Designing a minibinder for a Rhodospirillaceae plasmid maintenance system antidote protein

Target sequence: MSAPDDKPHHPGETLARRFMEPNRLGINQLARALAVPPNRISAILSGQRSITADTALRLARFFDTTALYWMNLQARYDLALTQQVLGEELRTTLSTLKDHQRTPLDNSPVAETAPPPLSEQAP

Starting binder: PMSRAERVARELLEGLERKGLEVEASLVRYVLRRYENGKMTDEQLRRKAIRMYRIFLRYARARGDRETARMVEEALRELQ

The two are predicted to dock like this:
Amino acid sequence: MSAPDDKPHHPGETLARRFMEPNRLGINQLARALAVPPNRISAILSGQRSITADTALRLARFFDTTALYWMNLQARYDLALTQQVLGEELRTTLSTLKDHQRTPLDNSPVAETAPPPLSEQAP
Amino acid sequence: PMSRAERVARELLEGLERKGLEVEASLVRYVLRRYENGKMTDEQLRRKAIRMYRIFLRYARARGDRETARMVEEALRELQ
Repeated sequence: MSAPDDKPHHPGETLARRFMEPNRLGINQLARALAVPPNRISAILSGQRSITADTALRLARFFDTTALYWMNLQARYDLALTQQVLGEELRTTLSTLKDHQRTPLDNSPVAETAPPPLSEQAP
Repeated sequence: PMSRAERVARELLEGLERKGLEVEASLVRYVLRRYENGKMTDEQLRRKAIRMYRIFLRYARARGDRETARMVEEALRELQ
């Protein structure tokens, strides 16, 4: 049984290795092509900046991909990191829908208290 | 006064926000919110923060983000 891959690639790694390097694109060239500041590209490549929908649309246009391709890369990275930090806690502290449905809501008769009418507010 | 674990977490959060590390920042905010709501003791916050920051450090190193790695290493030093 092989060990699972527990470090998915940041989308910036995919951008660099599968798109920029094969096409011999530098940071400034890509930034110009996308009409974005060069520091946005460098931040994405270093993993410091997420690919947002705006950037995904620009990448999709330029590289002839779908925008969802880029959004999915980002989502998978974000989920992997979040799963590592919170996954066990969420599994143990949150009910599934089925668990919630097996435990009916508490319908205590005292829980429906209305303020008394104004005529009855005297002690 | 603020516990050391809370102070370190708030300082790291500011650095993460400044760098635009949105997922890491959201995770620190989540943990702080649980602490503020009485769901964690100071020691539970410290232990959770150490585990979380070790994961942040591993991811920052894997992507070559040395600046974030140094920031997270400093936070870990203050807690350990």

All structures and binding effects here are computed, not measured.

The first step alters the starting binder, our initial reference. True or false: E24Q/R58E would cost it some predicted binding. True, binding is lost. In helix 2, Q24 rests against target L81 just as E24 did. In helix 3, R58 gives up its hydrogen bond to target Q84, and E58 only grazes target K7. That bond may matter, although binder Y59 now bonds to Q84 instead. The reference stands.

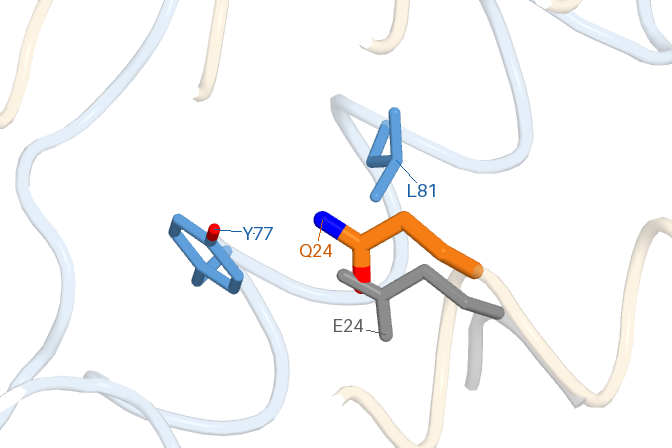
E24Q beside target Y77 and L81, with the old side chain gray, the new one orange and target residues blue. In every panel, a dashed line is a polar contact in that particular model; the text follows the consensus of the predictions, so the two can differ.

Give a verdict on M40Y/Y59F: tighter, looser or the same predicted binding? Tighter. Loop residue M40 had no lasting contact, whereas Y40 lies against target E89 and hydrogen-bonds to it. In helix 3, F59 keeps the contacts with target Y77 and L81, trading P8 for A80 and Q84. A ring without a hydroxyl may suit this largely nonpolar patch, but either swap could explain the gain. This becomes the reference.

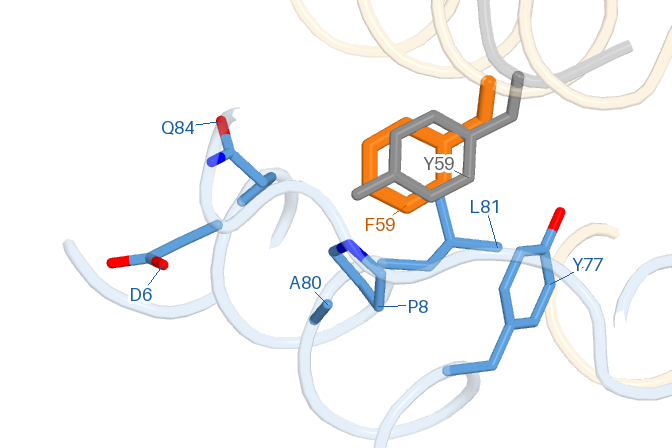
Y59F with target D6, P8, Y77, A80, L81 and Q84.

If the reference acquires K19E/V31F, which way would predicted binding move? Sharply downward, most likely. Loop residue K19 only brushed target Q48, and V31 in helix 2 had no stable contact. The variant cannot be placed reliably on the target, so contacts offer no explanation. The pair is dropped.

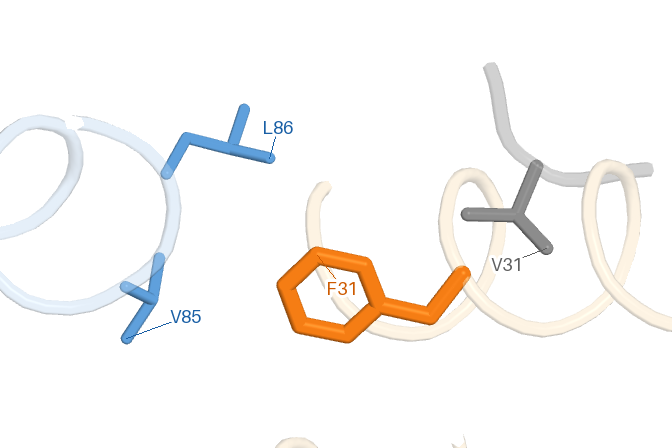
V31F near target V85 and L86.

Is K19R/I55M a predicted gain, a loss or neutral? A large loss. The loop swap preserves a positive charge, while the helix 3 swap replaces a branched side chain lying against target Q84 and V85 with a flexible one. Isoleucine's shape may matter, but no dependable complex emerges to show it. Neither swap is kept.

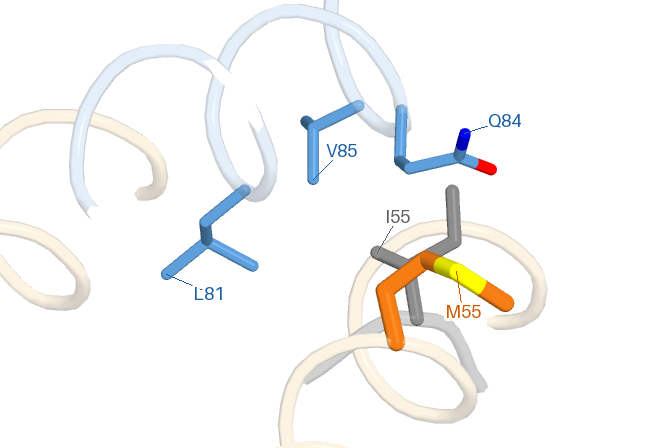
I55M with target L81, Q84 and V85.

Tell me plainly: is L27F/I55H expected to help or harm binding? It harms it badly. L27 in helix 2 sat against target T82, V85 and L86, with I55 also touching V85. Rings may fit poorly where these aliphatic side chains were, though the variant's position on the target is too uncertain to tell. The reference is unchanged.

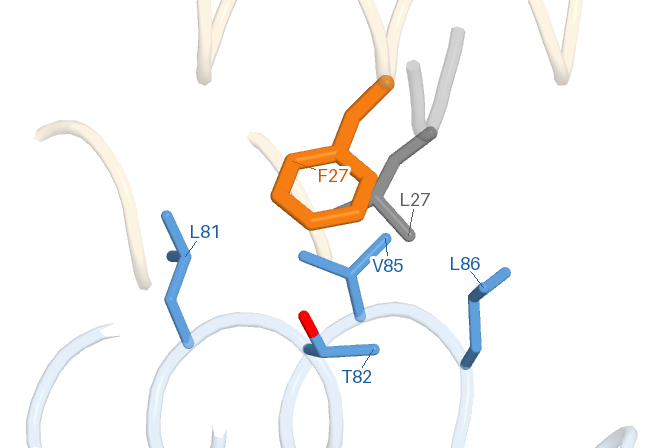
L27F with target L81, T82, V85 and L86.

Does F56L/F59L make the modelled association less stable? Yes, far less. Both helix 3 rings touched target L81, and F59 also covered target Y77, A80 and Q84. Leucine stays hydrophobic but offers less surface, which could explain why no convincing arrangement is found. Both phenylalanines stay.

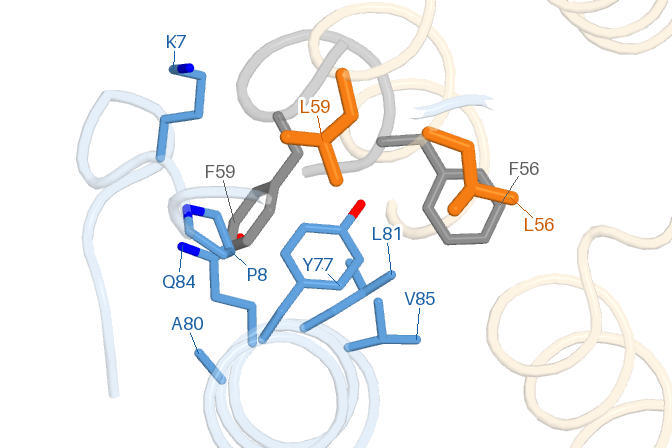
F56L and F59L with target K7, P8, Y77, A80, L81, Q84 and V85.

True or false: R51A/F56M would cost some predicted binding. False; binding is about the same. In helix 3, A51 loses arginine's hydrogen bonds to the backbone of target Q84 and V85, and M56 no longer holds against target L81, which binder L27 now touches. The lost contacts appear dispensable, hinting that F59L was the costlier swap in the previous step. With nothing gained, the reference stays.

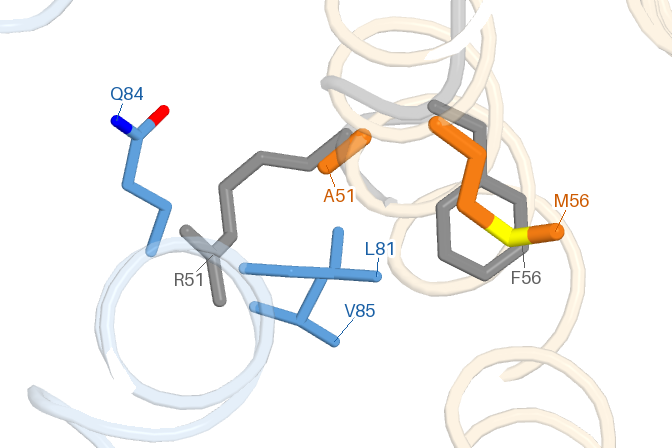
R51A and F56M beside target L81, Q84 and V85.

What is the verdict on L21N/V31F: tighter, looser or the same? Tighter, by prediction. Loop position 21 remains marginal, skimming target Q48. Where V31 made no lasting contact, F31 reaches target V85, L86 and E89, plausibly extending the hydrophobic interface. V31F also appeared in the failed pair with K19E, so its effect seems to depend on its company. Both swaps enter the reference.

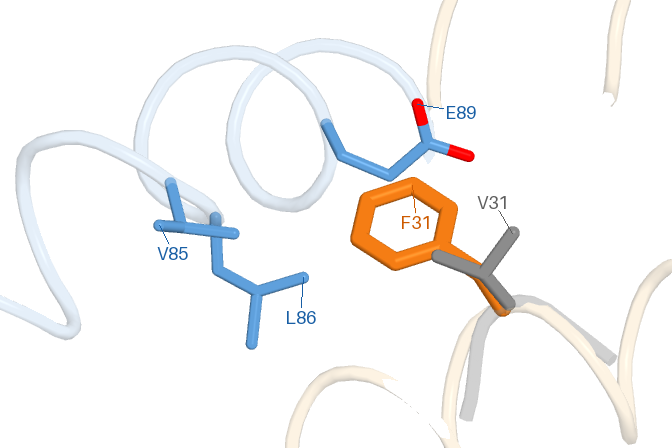
V31F with target V85, L86 and E89.

Suppose the reference acquires K19E/V23K: where would predicted binding go? Probably nowhere. E19 loses the hydrogen bond that K19 makes to target Q48 in this reference. In helix 2, K23 gives up valine's contact with target L81 but forms a salt bridge with target D78 and a hydrogen bond to target S50. Gains and losses may cancel, and K19E is evidently not always ruinous. The pair is set aside.

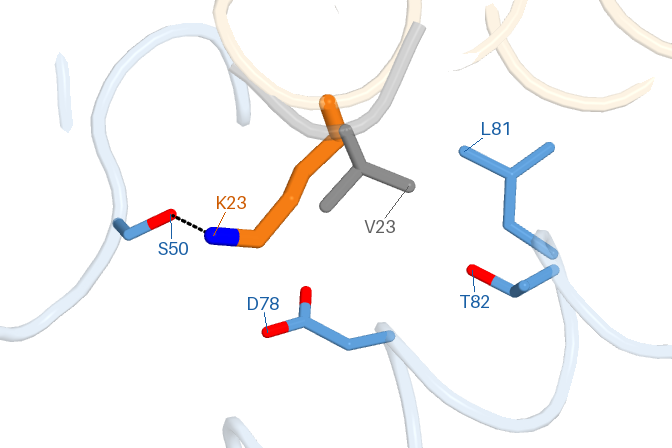
V23K with target S50, D78, L81 and T82.

Label K19P/A62E as a gain, a loss or neutral for predicted binding. Gain. P19 also gives up the bond to target Q48, though proline may stiffen the loop. In helix 3, A62 had no regular partner, while the longer, negative E62 forms a salt bridge with target K7. That charge pairing is a plausible cause, but it is not tested alone. This is the new reference.

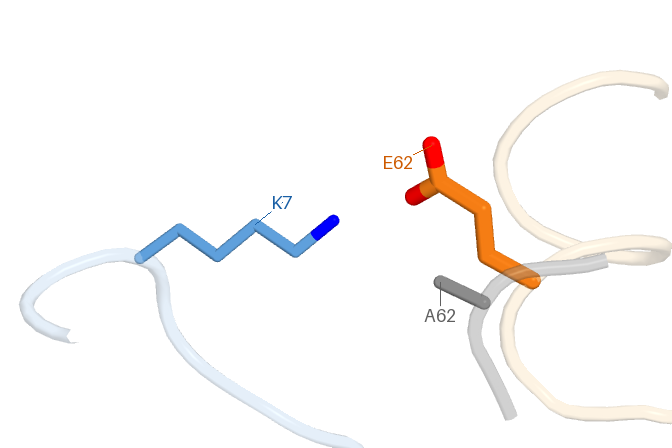
A62E beside target K7.

Does P19K/K48R help or harm predicted binding? It harms. The restored K19 only grazes target Q48, as proline did, and R48 in helix 3 keeps lysine's salt bridge to target E89. Binder D65 loses touch with target G47, but such small changes hardly explain the result. The reference holds.

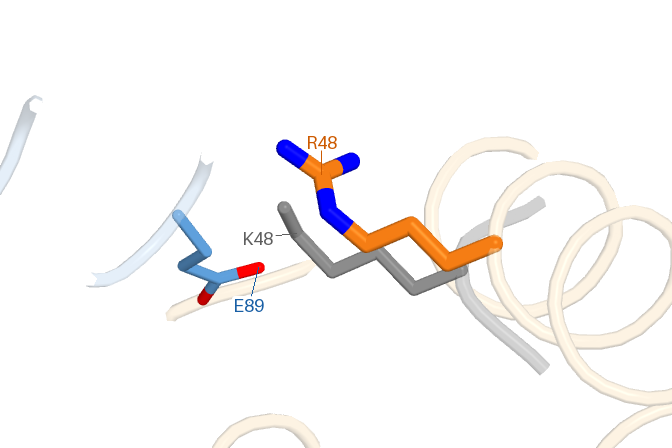
K48R beside target E89.

Is the modelled association less stable with G20A/Y40L? Yes, it is less stable. In its loop, A20 settles against target Q48, which glycine only brushed. L40, however, cannot supply tyrosine's hydrogen bond to target E89 and loses steady contact altogether. This suggests that Y40 is useful, although losing glycine's flexibility could also hurt. Both swaps are discarded.

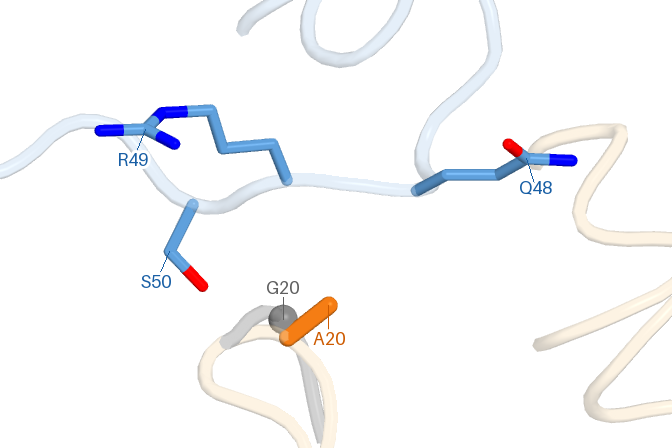
G20A with target Q48, R49 and S50.

True or false: R51Q/R58L would weaken predicted binding. True. Q51 loses the bonds to the target backbone at Q84 and V85, and L58, unable to hydrogen-bond to target Q84, merely skims target A3. Since losing R51 was tolerated earlier and R58E also accompanied a decline, R58 is the likelier cause. Both arginines remain.

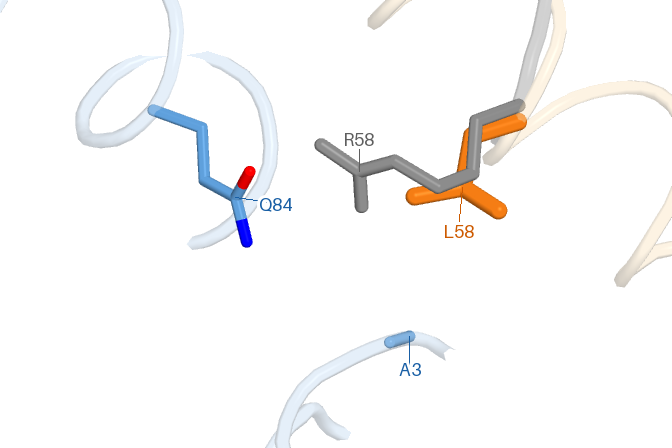
R58L with target A3 and Q84.

Give a verdict on V23R/G64P: tighter, looser or the same in the model? Looser. Like K23 before it, R23 forms a salt bridge with target D78 and leaves target L81. Loop residue 64 moves from grazing target S46 to resting on target L45. The binder shifts, and its R63 loses target Y77 and its packing against target G47. Since K23 was tolerated, the proline's constraint on the backbone is suspect. The pair is not adopted.

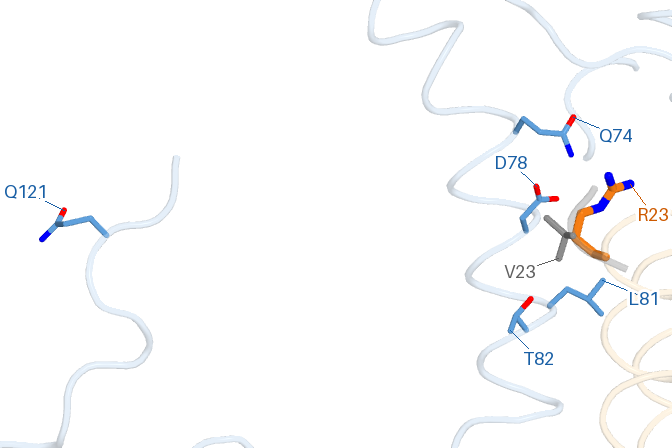
V23R with target Q74, D78, L81, T82 and Q121.

If the reference takes on S26V/R63I, which way would predicted binding move? Far downward, most likely. Position 26 in helix 2 has no steady contact either way. In helix 3, I63 still touches target H10 and Y77 but cannot make arginine's hydrogen bonds to Y77 and the backbone of target G47. Binder D65 also loses target G47 and Q48, suggesting that R63 anchors this end. The reference is retained.

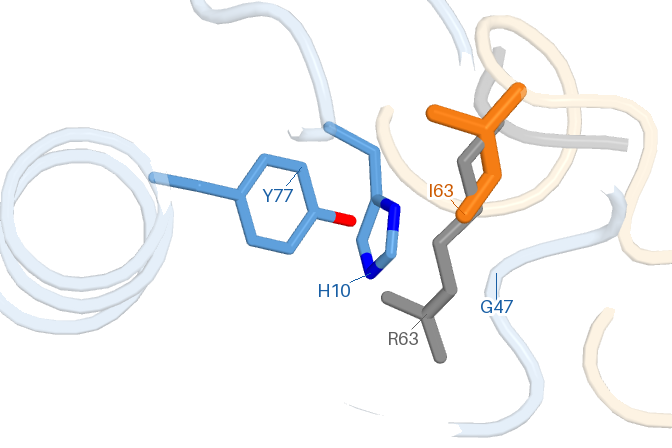
R63I with target H10, G47 and Y77.

Is E22K/K48M a gain, a loss or neutral for predicted binding? Loss. In helix 2, K22 loses glutamate's hydrogen bond to target S50. Uncharged M48 cannot form the salt bridge to target E89, and binder F31 and Y40 stop resting against that residue, although binder Y30 gains a hydrogen bond to it. Either swap could be responsible, and neither is kept.

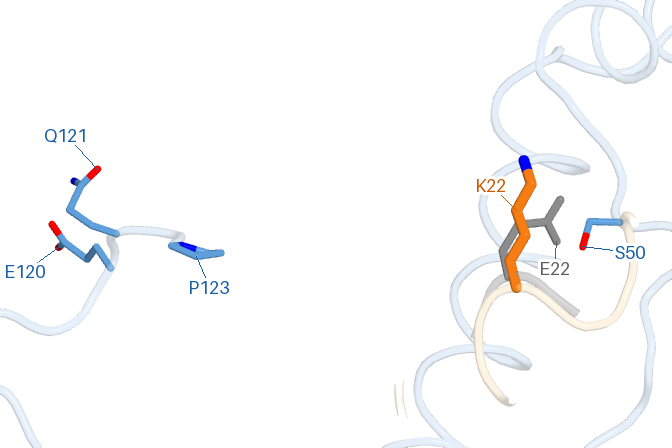
E22K with target S50, E120, Q121 and P123.

The best design overall carries K19P/L21N/V31F/M40Y/Y59F/A62E. It is predicted to bind far better than the starting binder, with a confidently modelled interface.

Final binder: PMSRAERVARELLEGLERPGNEVEASLVRYFLRRYENGKYTDEQLRRKAIRMYRIFLRFARERGDRETARMVEEALRELQ

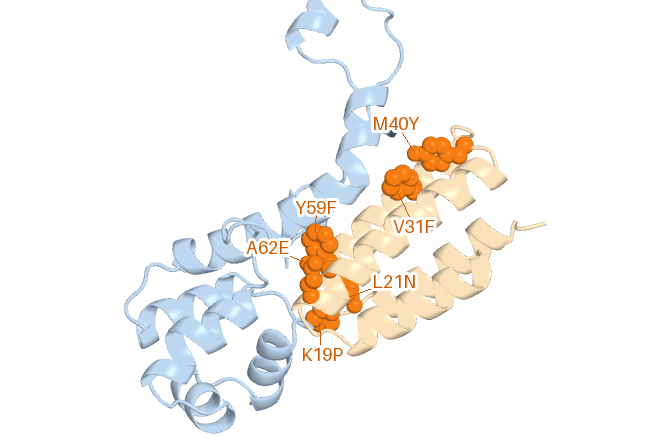
The final complex, with the target pale blue, the binder pale orange and side chains that differ from the start as orange spheres.

The predictions favor a hydrophobic face against the target stretch from Y77 to L86, especially L81 and V85. On the binder, this means aliphatic L27 and I55 and aromatic F31 and F59, supported by V23 and M52. Around that face they favor matched polar partners: binder Y40 and K48 for target E89, R58 for target Q84, E62 for target K7, E22 for target S50, and R63 for target Y77 and the G47 backbone. Binder positions 23, 51 and 56 appear more tolerant.

The predictions argue against rings at binder positions 27 and 55, methionine at 55, leucine at 59, proline at 64, and removing the polar groups at 40, 48, 58 and 63. A new salt bridge does not by itself ensure a predicted gain. Because every swap was tried with a partner, each of these single-position preferences remains an inference.